Antibody variants against an ArnR1-like winged helix protein

The target was an ArnR1-like winged helix-turn-helix domain-containing protein from an unclassified Methanothrix.

Target sequence: MTPEISLVNSGSRSKRRSEDVIVSQILGICTTGAGKTRILYQANLNSSRVNHFLEKLVKNGLVAETPRGARILYKTTHKGEELKERLDRLQNEMDELHTHLFKAEA

Starting antibody Fv, numbered sequentially along each chain: VH: QITLKESGPTLVKPTQTLTLTCTFSGFSLSTSDIYLSWIRQPPGKALEWLASINHYGQEFNNPSLKSRLTVTKDTSKNQVVLTMTNMDPVDTATYYCARLDVDDPIGAAFIIWGQGTLVTVSS VL: DIQMTQSPSSLSTSVGDRVTITCRASQDIGSNLAWYQQKPGKAPKLLIYAASSLQSGVASRFSGSGSGTDFTFTISSLQPEDVATYFCQQGDFPHPTFGQGTKLEIK

The two are predicted to dock like this:
């Protein structure tokens, strides 16, 4: 079963982002350490979706949990930073291809 | 000192579009951890969050009202503007501008509120 | 949306009494809960954030506790100026929701 993924267009929430875009955003937010509430608001995700992505990112060593009192901070690991760079490069390549397919022949 | 002040019409007819402006002072909308927000309260009823926006233009809207709401900012004027289409008498409420701070360990809380403006929707 | 169920809906008690108001979230919100005081004709005022942290300038007779789904707001000794409606608010989901309020009066 393939998950449904939509792109968020400019100034609108009418289309969903791909999971890769969401992962890259979370990895960026967590670069200096972030609590779950900051992640929710900056990535525009509900708690269920944030928990889903964080569980996977922590399990795969892309984000580390750091206790801070009774709360947890999530910090992107070196492995996570490398993945973010790769995802961003892939997204740039996809955007470049999309531009060639749909813009050049006006 | 930090202040927020709502301005706009106090009477709107059904189907019209409401435009409210929040003018803020005493702080800059300069980080992604601060959201200027719109909240309404019908007379005698609970508060309802409408929308929030930060300095990067990241916004989110109440899903039940999403098709009717637009929030924009003008940082040169220290203003945030709410537009709400297709007003109905059930939308009669006091509309507040409020500053939402989102950070750890805070969570998300509205630390400063404007005085509010009553908007009546009536034929 | 996360539903916030507040109890009681109204309360009448005496000056000096301990007041307890509860708030229940429909799902786990950790400690991401705030308490507000609202007097008639006025905007809400933040009292407590992060379930238990007292906002600057707020009297020490106000306190909060809880985590997960069950939260408690307490006034240790009710004063006449505390007559107001009190609301909880969750901030964990990408958009906040509020309890329906507890109207507090003095006998």
């Amino acid at each position: 079963m393939t998950p449904e993924i939509s792109l968020v267009n400019s100034g609108s929430r009418s289309k969903r982002r791909s999971e890769d875009v969401i992962v890259s955003q979370i990895l960026g937010i967590c670069t200096t350490g972030a609590g779950k509430t900051r992640i929710l608001y900056q990535a525009n995700l509900n708690s269920s979706r944030v928990n889903h992505f964080l569980e996977k990112l922590v399990k795969n060593g892309l984000v580390a949990e750091t206790p801070r009192g009774a709360r947890i901070l999530y910090k992107t690991t070196h492995k996570g930073e490398e993945l973010k760079e790769r995802l961003d490069r892939l997204q740039n390549e996809m955007d470049e291809l999309h531009t060639h397919l749909f813009k050049a022949e006006a | 000192q930090i202040t927020l002040k709502e301005s706009g019409p106090t009477l709107v007819k059904p189907t019209q579009t409401l435009t409210l402006t929040c003018t803020f002072s005493g702080f800059s909308l300069s980080t992604s951890d601060i959201y200027l927000s719109w909240i309404r309260q019908p007379p005698g009823k609970a508060l309802e969050w409408l929308a929030s926006i930060n300095h990067y233009g990241q916004e989110f809207n109440n899903p039940s009202l999403k098709s009717r709401l637009t929030v924009t900012k003008d940082t040169s004027k220290n203003q945030v503007v709410l537009t709400m289409t297709n007003m109905d008498p059930v939308d009669t409420a006091t509309y507040y501008c409020a500053r939402l701070d989102v950070d750890d360990p805070i969570g998300a809380a509205f630390i400063i509120w404007g005085q509010g403006t009553l908007v009546t929707v009536s034929s | 949306d996360i539903q916030m169920t507040q109890s009681p809906s109204s309360l009448s008690t005496s000056v000096g009494d301990r007041v307890t108001i509860t708030c229940r979230a429909s799902q786990d919100i950790g400690s991401n809960l705030a308490w507000y005081q609202q007097k008639p004709g006025k905007a809400p005022k933040l009292l407590i954030y992060a379930a238990s942290s007292l906002q600057s300038g707020v009297a020490s007779r106000f306190s909060g506790s809880g985590s997960g789904t069950d939260f408690t707001f307490t006034i240790s000794s009710l004063q006449p100026e505390d007559v107001a409606t009190y609301f909880c608010q969750q901030g964990d989901f990408p958009h906040p929701t509020f309890g329906q309020g507890t109207k507090l009066e003095i006998k």

All structures and binding outcomes here were computed, and none was checked by experiment.

The first variant carried heavy G107D, at a CDR-H3 glycine that only grazed target Thr37. Bearing this mutation, the antibody was predicted to bind more strongly, and it became the running best. The aspartate hydrogen-bonded to and packed against target Thr37 and formed a salt bridge with target Arg71. The gain probably came from placing a short acidic side chain within reach of both a hydroxyl and a positive charge.

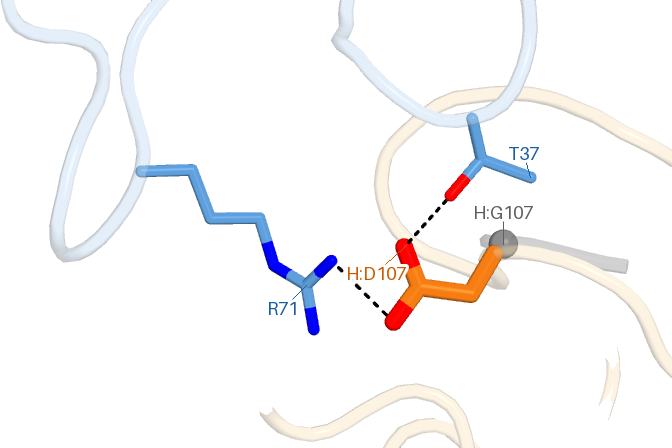
Heavy G107D beside target Thr37 and Arg71, with the old residue gray, the new one orange and the target residues blue. These views use one predicted model apiece and draw its polar contacts as dashes; the text counts only contacts that most of the models share.

Next, heavy D103E was paired with light F93Q. Heavy Asp103 had brushed target Arg38, while light Phe93 in CDR-L3 lay against target Leu40, Tyr41, Asn44, Leu45 and Asn46. The pair roughly matched the running best in the prediction and was not kept. The glutamate formed salt bridges with target Arg38 and Arg68, and light Gln93 made a backbone hydrogen bond to target Tyr41. These polar gains may have offset the lost aromatic packing.

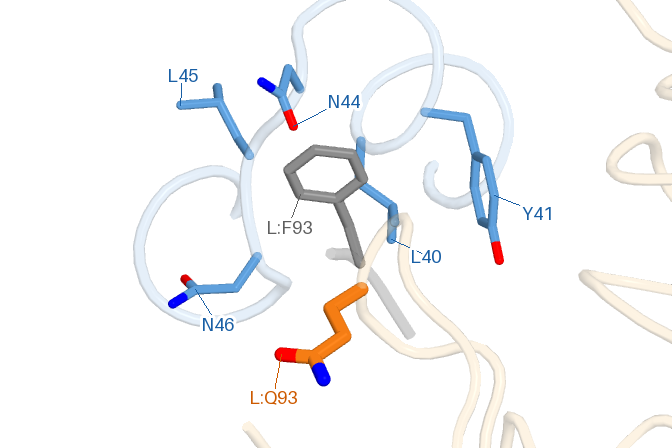
Light F93Q with target Leu40, Tyr41, Asn44, Leu45 and Asn46.

Heavy D107E and light A50W lengthened the aspartate bridging target Thr37 and Arg71 and enlarged a CDR-L2 alanine that scarcely reached that arginine. With both in place, predicted binding was weaker than for the running best, and they were dropped. The glutamate kept the hydrogen bond and salt bridge, and both new side chains packed against target Arg71. The contacts did not explain the decline, though crowding around the arginine was possible.

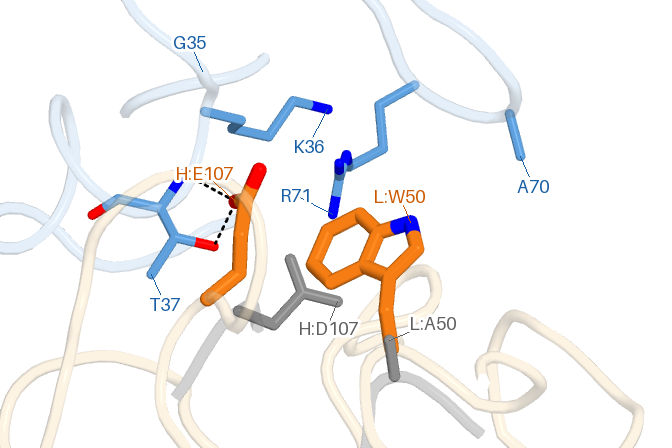
Heavy D107E and light A50W with target Gly35, Lys36, Thr37, Ala70 and Arg71.

Light P94V replaced a CDR-L3 proline that had no consistent contact with the target. Carrying it, the antibody was predicted to bind far less strongly, so the proline stayed. No reliable binding arrangement emerged. Proline restricts the backbone, and this one may have held neighbouring loop residues in position against the target.

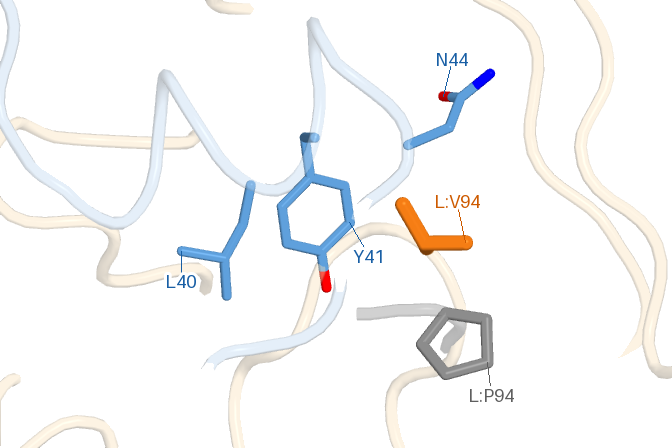
Light P94V, overlaid on the earlier design's pose, with target Leu40, Tyr41 and Asn44.

Heavy S32P changed a CDR-H1 serine that hydrogen-bonded to and packed against target Gln42. Its computed standing was about level with the running best, which was retained. The proline made only glancing contact with that glutamine, suggesting that the serine's hydrogen bond contributed little, as is common where water can substitute.

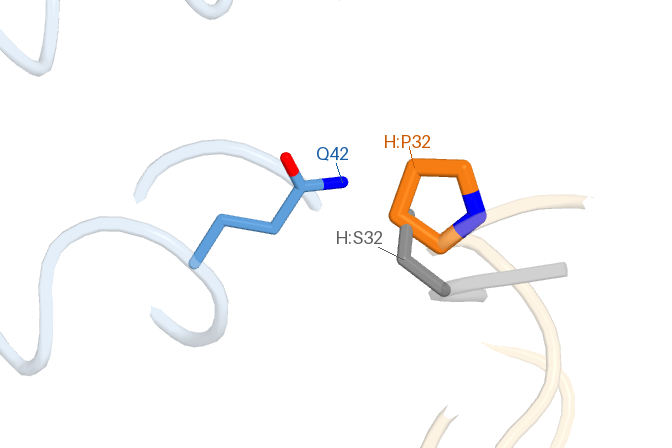
Heavy S32P beside target Gln42.

Light P96M altered another CDR-L3 proline, this one in marginal contact with target Tyr41. With methionine there, binding was expected to be much weaker than for the running best, and the mutation was discarded. The complex could not be modelled with confidence. A long, flexible side chain may have intruded on the space around the tyrosine, or the loop may have needed the proline's rigidity.

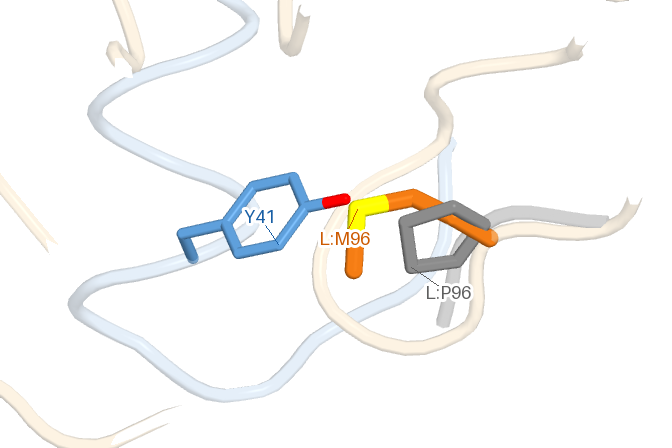
Light P96M, overlaid on the earlier design's pose, with target Tyr41.

Heavy D107G with light F93S removed both the aspartate engaging target Thr37 and Arg71 and the ring lying across target Leu40, Tyr41 and Asn44 to Asn46. Bearing these mutations, the antibody bound with about unchanged predicted strength, and the running best stood. The glycine hardly reached target Thr37. Light Ser93 made a backbone hydrogen bond to target Tyr41, while light Gly91 lost its own. Since the aspartate had helped by itself, the serine plausibly compensated for its removal.

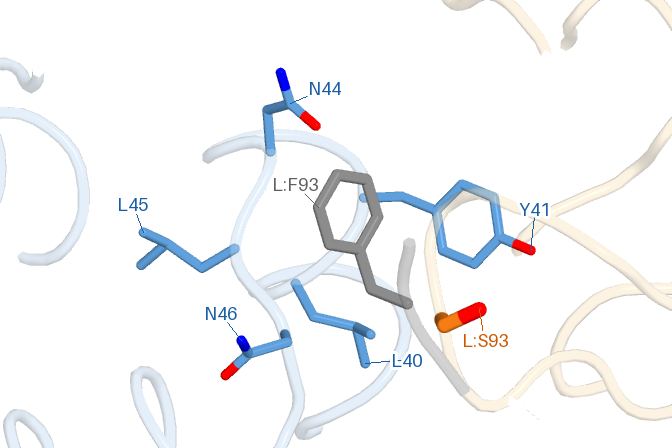
Light F93S with target Leu40, Tyr41, Asn44, Leu45 and Asn46.

Light F93S was then combined with light S31Y, replacing the same ring along with a CDR-L1 serine at the fringe of target Arg71. This pair was predicted to outperform the running best, and both mutations were carried forward. Light Tyr31 hydrogen-bonded to and packed against the arginine, and light Ser93 again took over from light Gly91 in bonding to target Tyr41. Heavy Gln58 also gained hydrogen bonds to the backbone of target Tyr41 and Gln42. A ring and a hydroxyl likely suited arginine's flat, polar end, but neither mutation was tested alone.

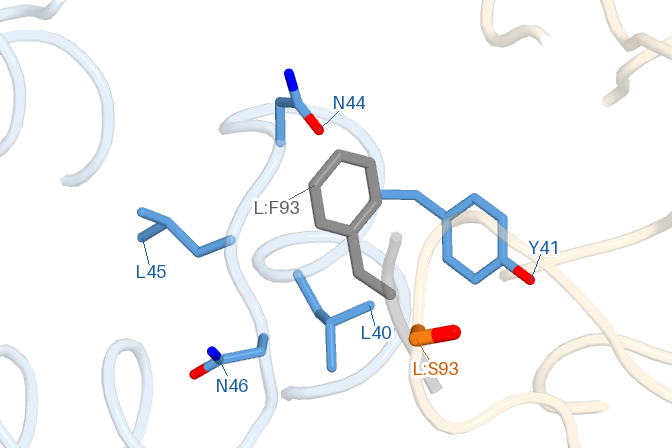
Light F93S, in the variant with light S31Y, beside target Leu40, Tyr41 and Asn44 to Asn46.

Heavy D107E and light D92T changed, respectively, the aspartate at target Thr37 and Arg71 and a CDR-L3 aspartate hydrogen-bonded to target Ser47. With these in place, predicted binding fell far below that of the running best, and neither was kept. The model found no dependable placement for the antibody. Heavy Glu107 had earlier been compatible with a defined complex, which cast suspicion on the branched threonine without isolating it.

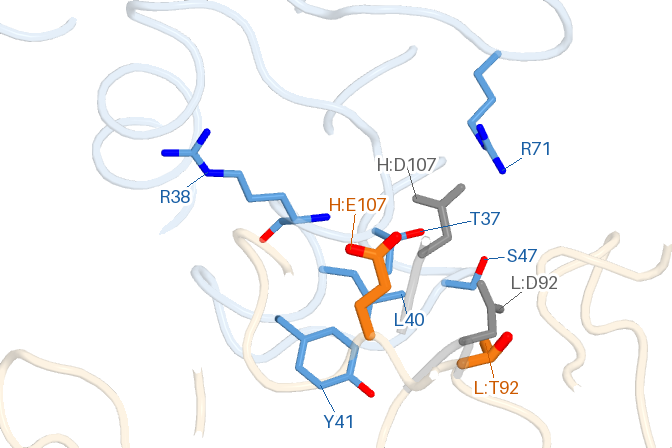
Heavy D107E and light D92T, overlaid on the earlier design's pose, with target residues including Thr37, Ser47 and Arg71.

Heavy V102P replaced a CDR-H3 valine resting against target Tyr41. The antibody bearing it was predicted to bind much less strongly, so the valine remained. Its new contacts were too uncertain to read. Proline lacks an amide hydrogen and constrains the backbone, and either feature could have distorted the loop facing the target helix.

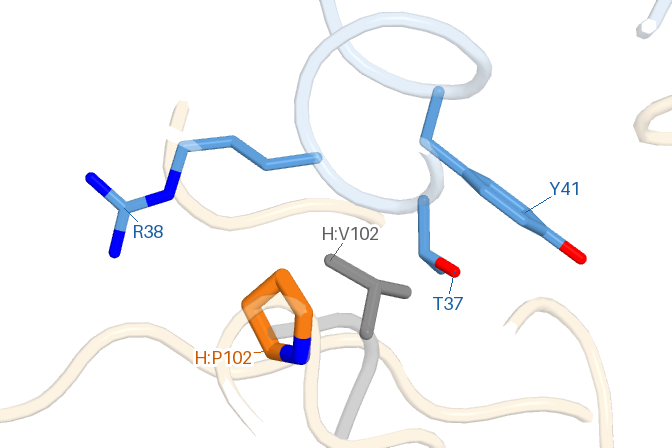
Heavy V102P with target Thr37, Arg38 and Tyr41.

Light P96F put an aromatic ring in place of the proline at the edge of target Tyr41. In the prediction it underperformed the running best by a wide margin and was set aside. No trustworthy complex was obtained. Together with the methionine result, this suggested that the position needed proline's compact size, its backbone constraint, or both.

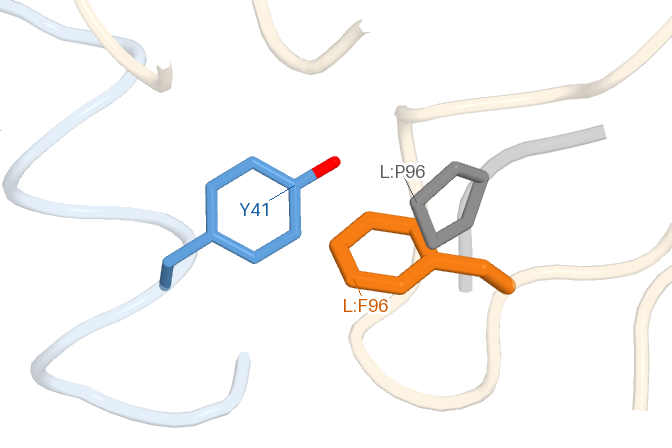
Light P96F beside target Tyr41.

Heavy F60T and heavy A108Y came together. Heavy Phe60 in CDR-H2 had packed against target Tyr41 and Asn44, and heavy Ala108 in CDR-H3 against the same tyrosine. With both mutations, computed binding was far weaker than for the running best, and the pair was rejected. The binding geometry was unresolved. Removing one ring might have cost packing, or adding another might have overfilled the alanine's space; this variant could not separate the two.

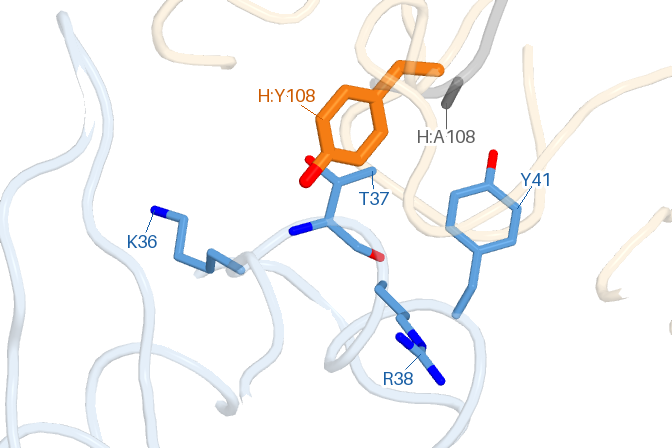
Heavy A108Y, overlaid on the earlier design's pose, with target Lys36, Thr37, Arg38 and Tyr41.

Light Y31E and light S93W replaced the tyrosine lying against target Arg71 and the serine whose backbone bonded to target Tyr41. Bearing them, the antibody was predicted to bind less strongly, and both were dropped. The glutamate formed a salt bridge with the arginine, and the tryptophan covered target Tyr41 and Asn44 to Asn46, but heavy Gln58 lost its bonds to the target backbone. Added charge and bulk apparently did not repay the contacts they displaced, although each mutation's share was unknown.

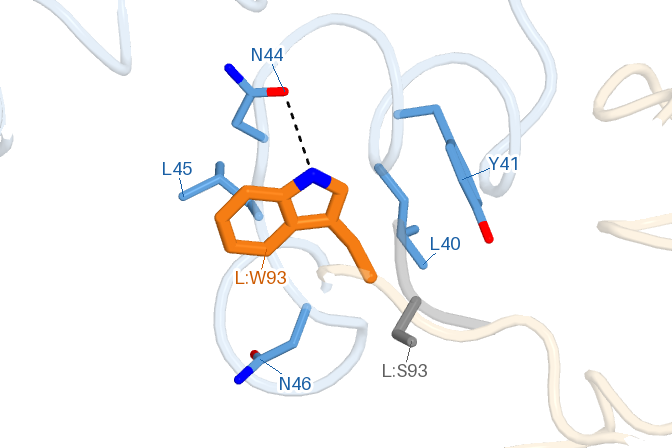
Light S93W with target Leu40, Tyr41, Asn44, Leu45 and Asn46.

Light D92Y changed only the aspartate that hydrogen-bonded to target Ser47. Its predicted standing was far below the running best, so the aspartate was retained. No convincing bound structure emerged. A small carboxylate accepts a hydrogen bond from serine well, and a need for that group would fit both this result and the earlier variant containing threonine here.

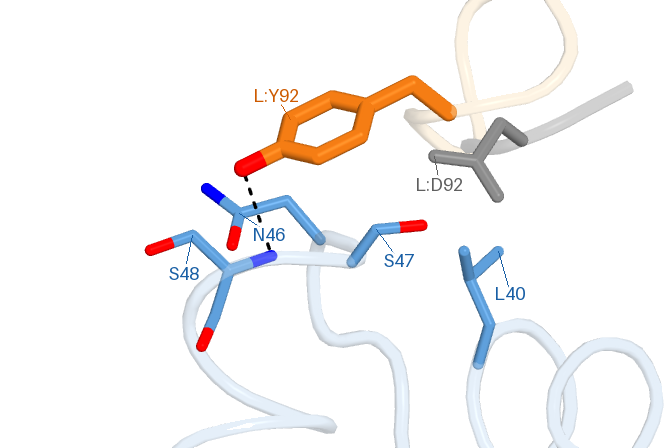
Light D92Y with target Leu40, Asn46, Ser47 and Ser48.

Heavy D107G was paired with light S93I, removing the aspartate at target Thr37 and Arg71 and the serine bonded to target Tyr41. With these in place, binding was expected to be much weaker than for the running best, and neither was adopted. The antibody could not be placed reliably. Heavy Gly107 had been tolerated alongside phenylalanine or serine at light position 93, so the branched isoleucine may have strained CDR-L3, compounding the loss of the salt bridge.

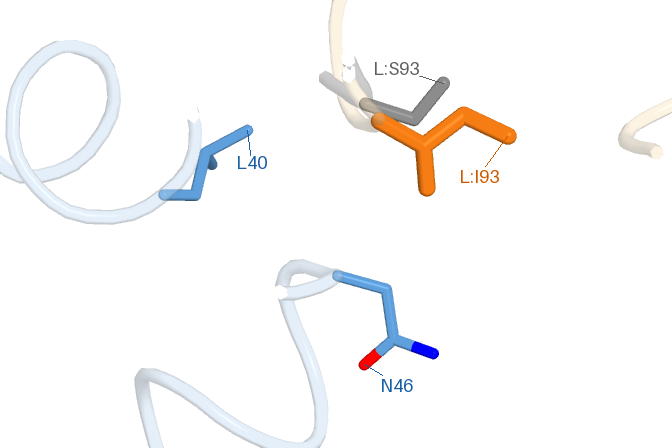
Light S93I with target Leu40 and Asn46.

Heavy F60T was also tried alone, taking away the ring that lay against target Tyr41 and Asn44. Bearing this mutation, the antibody was predicted to bind more strongly, and it became the running best. The threonine only skimmed target Asn44. Light Gly91 regained its backbone hydrogen bond to target Tyr41 and light Pro94 packed against target Leu45, while heavy Gln58 lost its bond to the tyrosine's backbone. The smaller residue perhaps let CDR-L3 settle more closely. The result also implicated heavy A108Y in the earlier pair's decline.

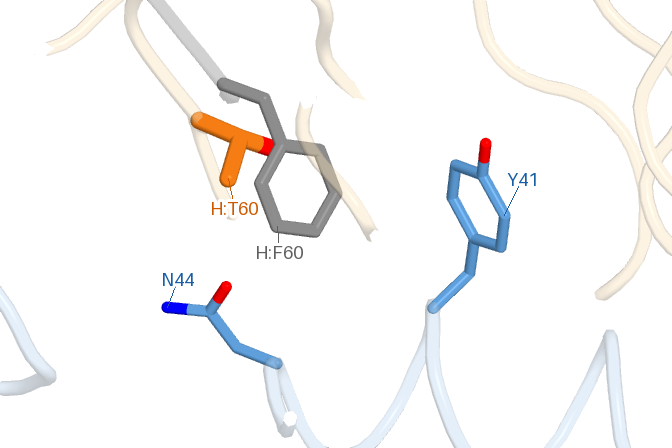
Heavy F60T with target Tyr41 and Asn44.

That variant was the best overall, combining heavy F60T and G107D with light S31Y and F93S. It was predicted to bind far better than the starting antibody, with moderate confidence in the modelled interface.

Final sequence: VH: QITLKESGPTLVKPTQTLTLTCTFSGFSLSTSDIYLSWIRQPPGKALEWLASINHYGQETNNPSLKSRLTVTKDTSKNQVVLTMTNMDPVDTATYYCARLDVDDPIDAAFIIWGQGTLVTVSS VL: DIQMTQSPSSLSTSVGDRVTITCRASQDIGYNLAWYQQKPGKAPKLLIYAASSLQSGVASRFSGSGSGTDFTFTISSLQPEDVATYFCQQGDSPHPTFGQGTKLEIK

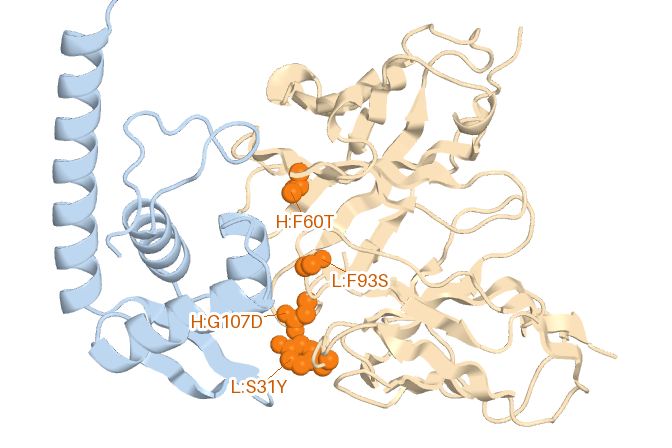
The final complex, with the target pale blue, the antibody pale orange and the side chains that differ from the start as orange spheres.

The predictions favored a close but uncrowded fit around target Tyr41. Heavy Tyr35, Leu100, Val102 and Ala108 and light Pro94 packed against it, while the backbones of light Gly91 and Ser93 supplied hydrogen bonds. Small polar residues suited the edge of this site: threonine at heavy position 60 and, on the evidence of paired mutations only, serine at light position 93.

They also favored an acidic CDR-H3 facing the target's arginines, with heavy Asp103 at target Arg38, heavy Asp104 at target Arg68 and Arg71, and heavy Asp107 at target Arg71 and Thr37. Light Tyr31 lay against target Arg71, light Asn32 hydrogen-bonded to target Thr37, and light Asp92 to target Ser47. Heavy Ser32, near target Gln42, appeared replaceable.

The predictions argued against replacing light Pro94, Pro96 or Asp92 and against proline at heavy position 102. Less directly, they disfavored a large ring at heavy position 108 and tryptophan or isoleucine at light position 93. Preserving loop shape and placing short polar side chains beside suitable partners appeared to serve better than simply covering more of the target.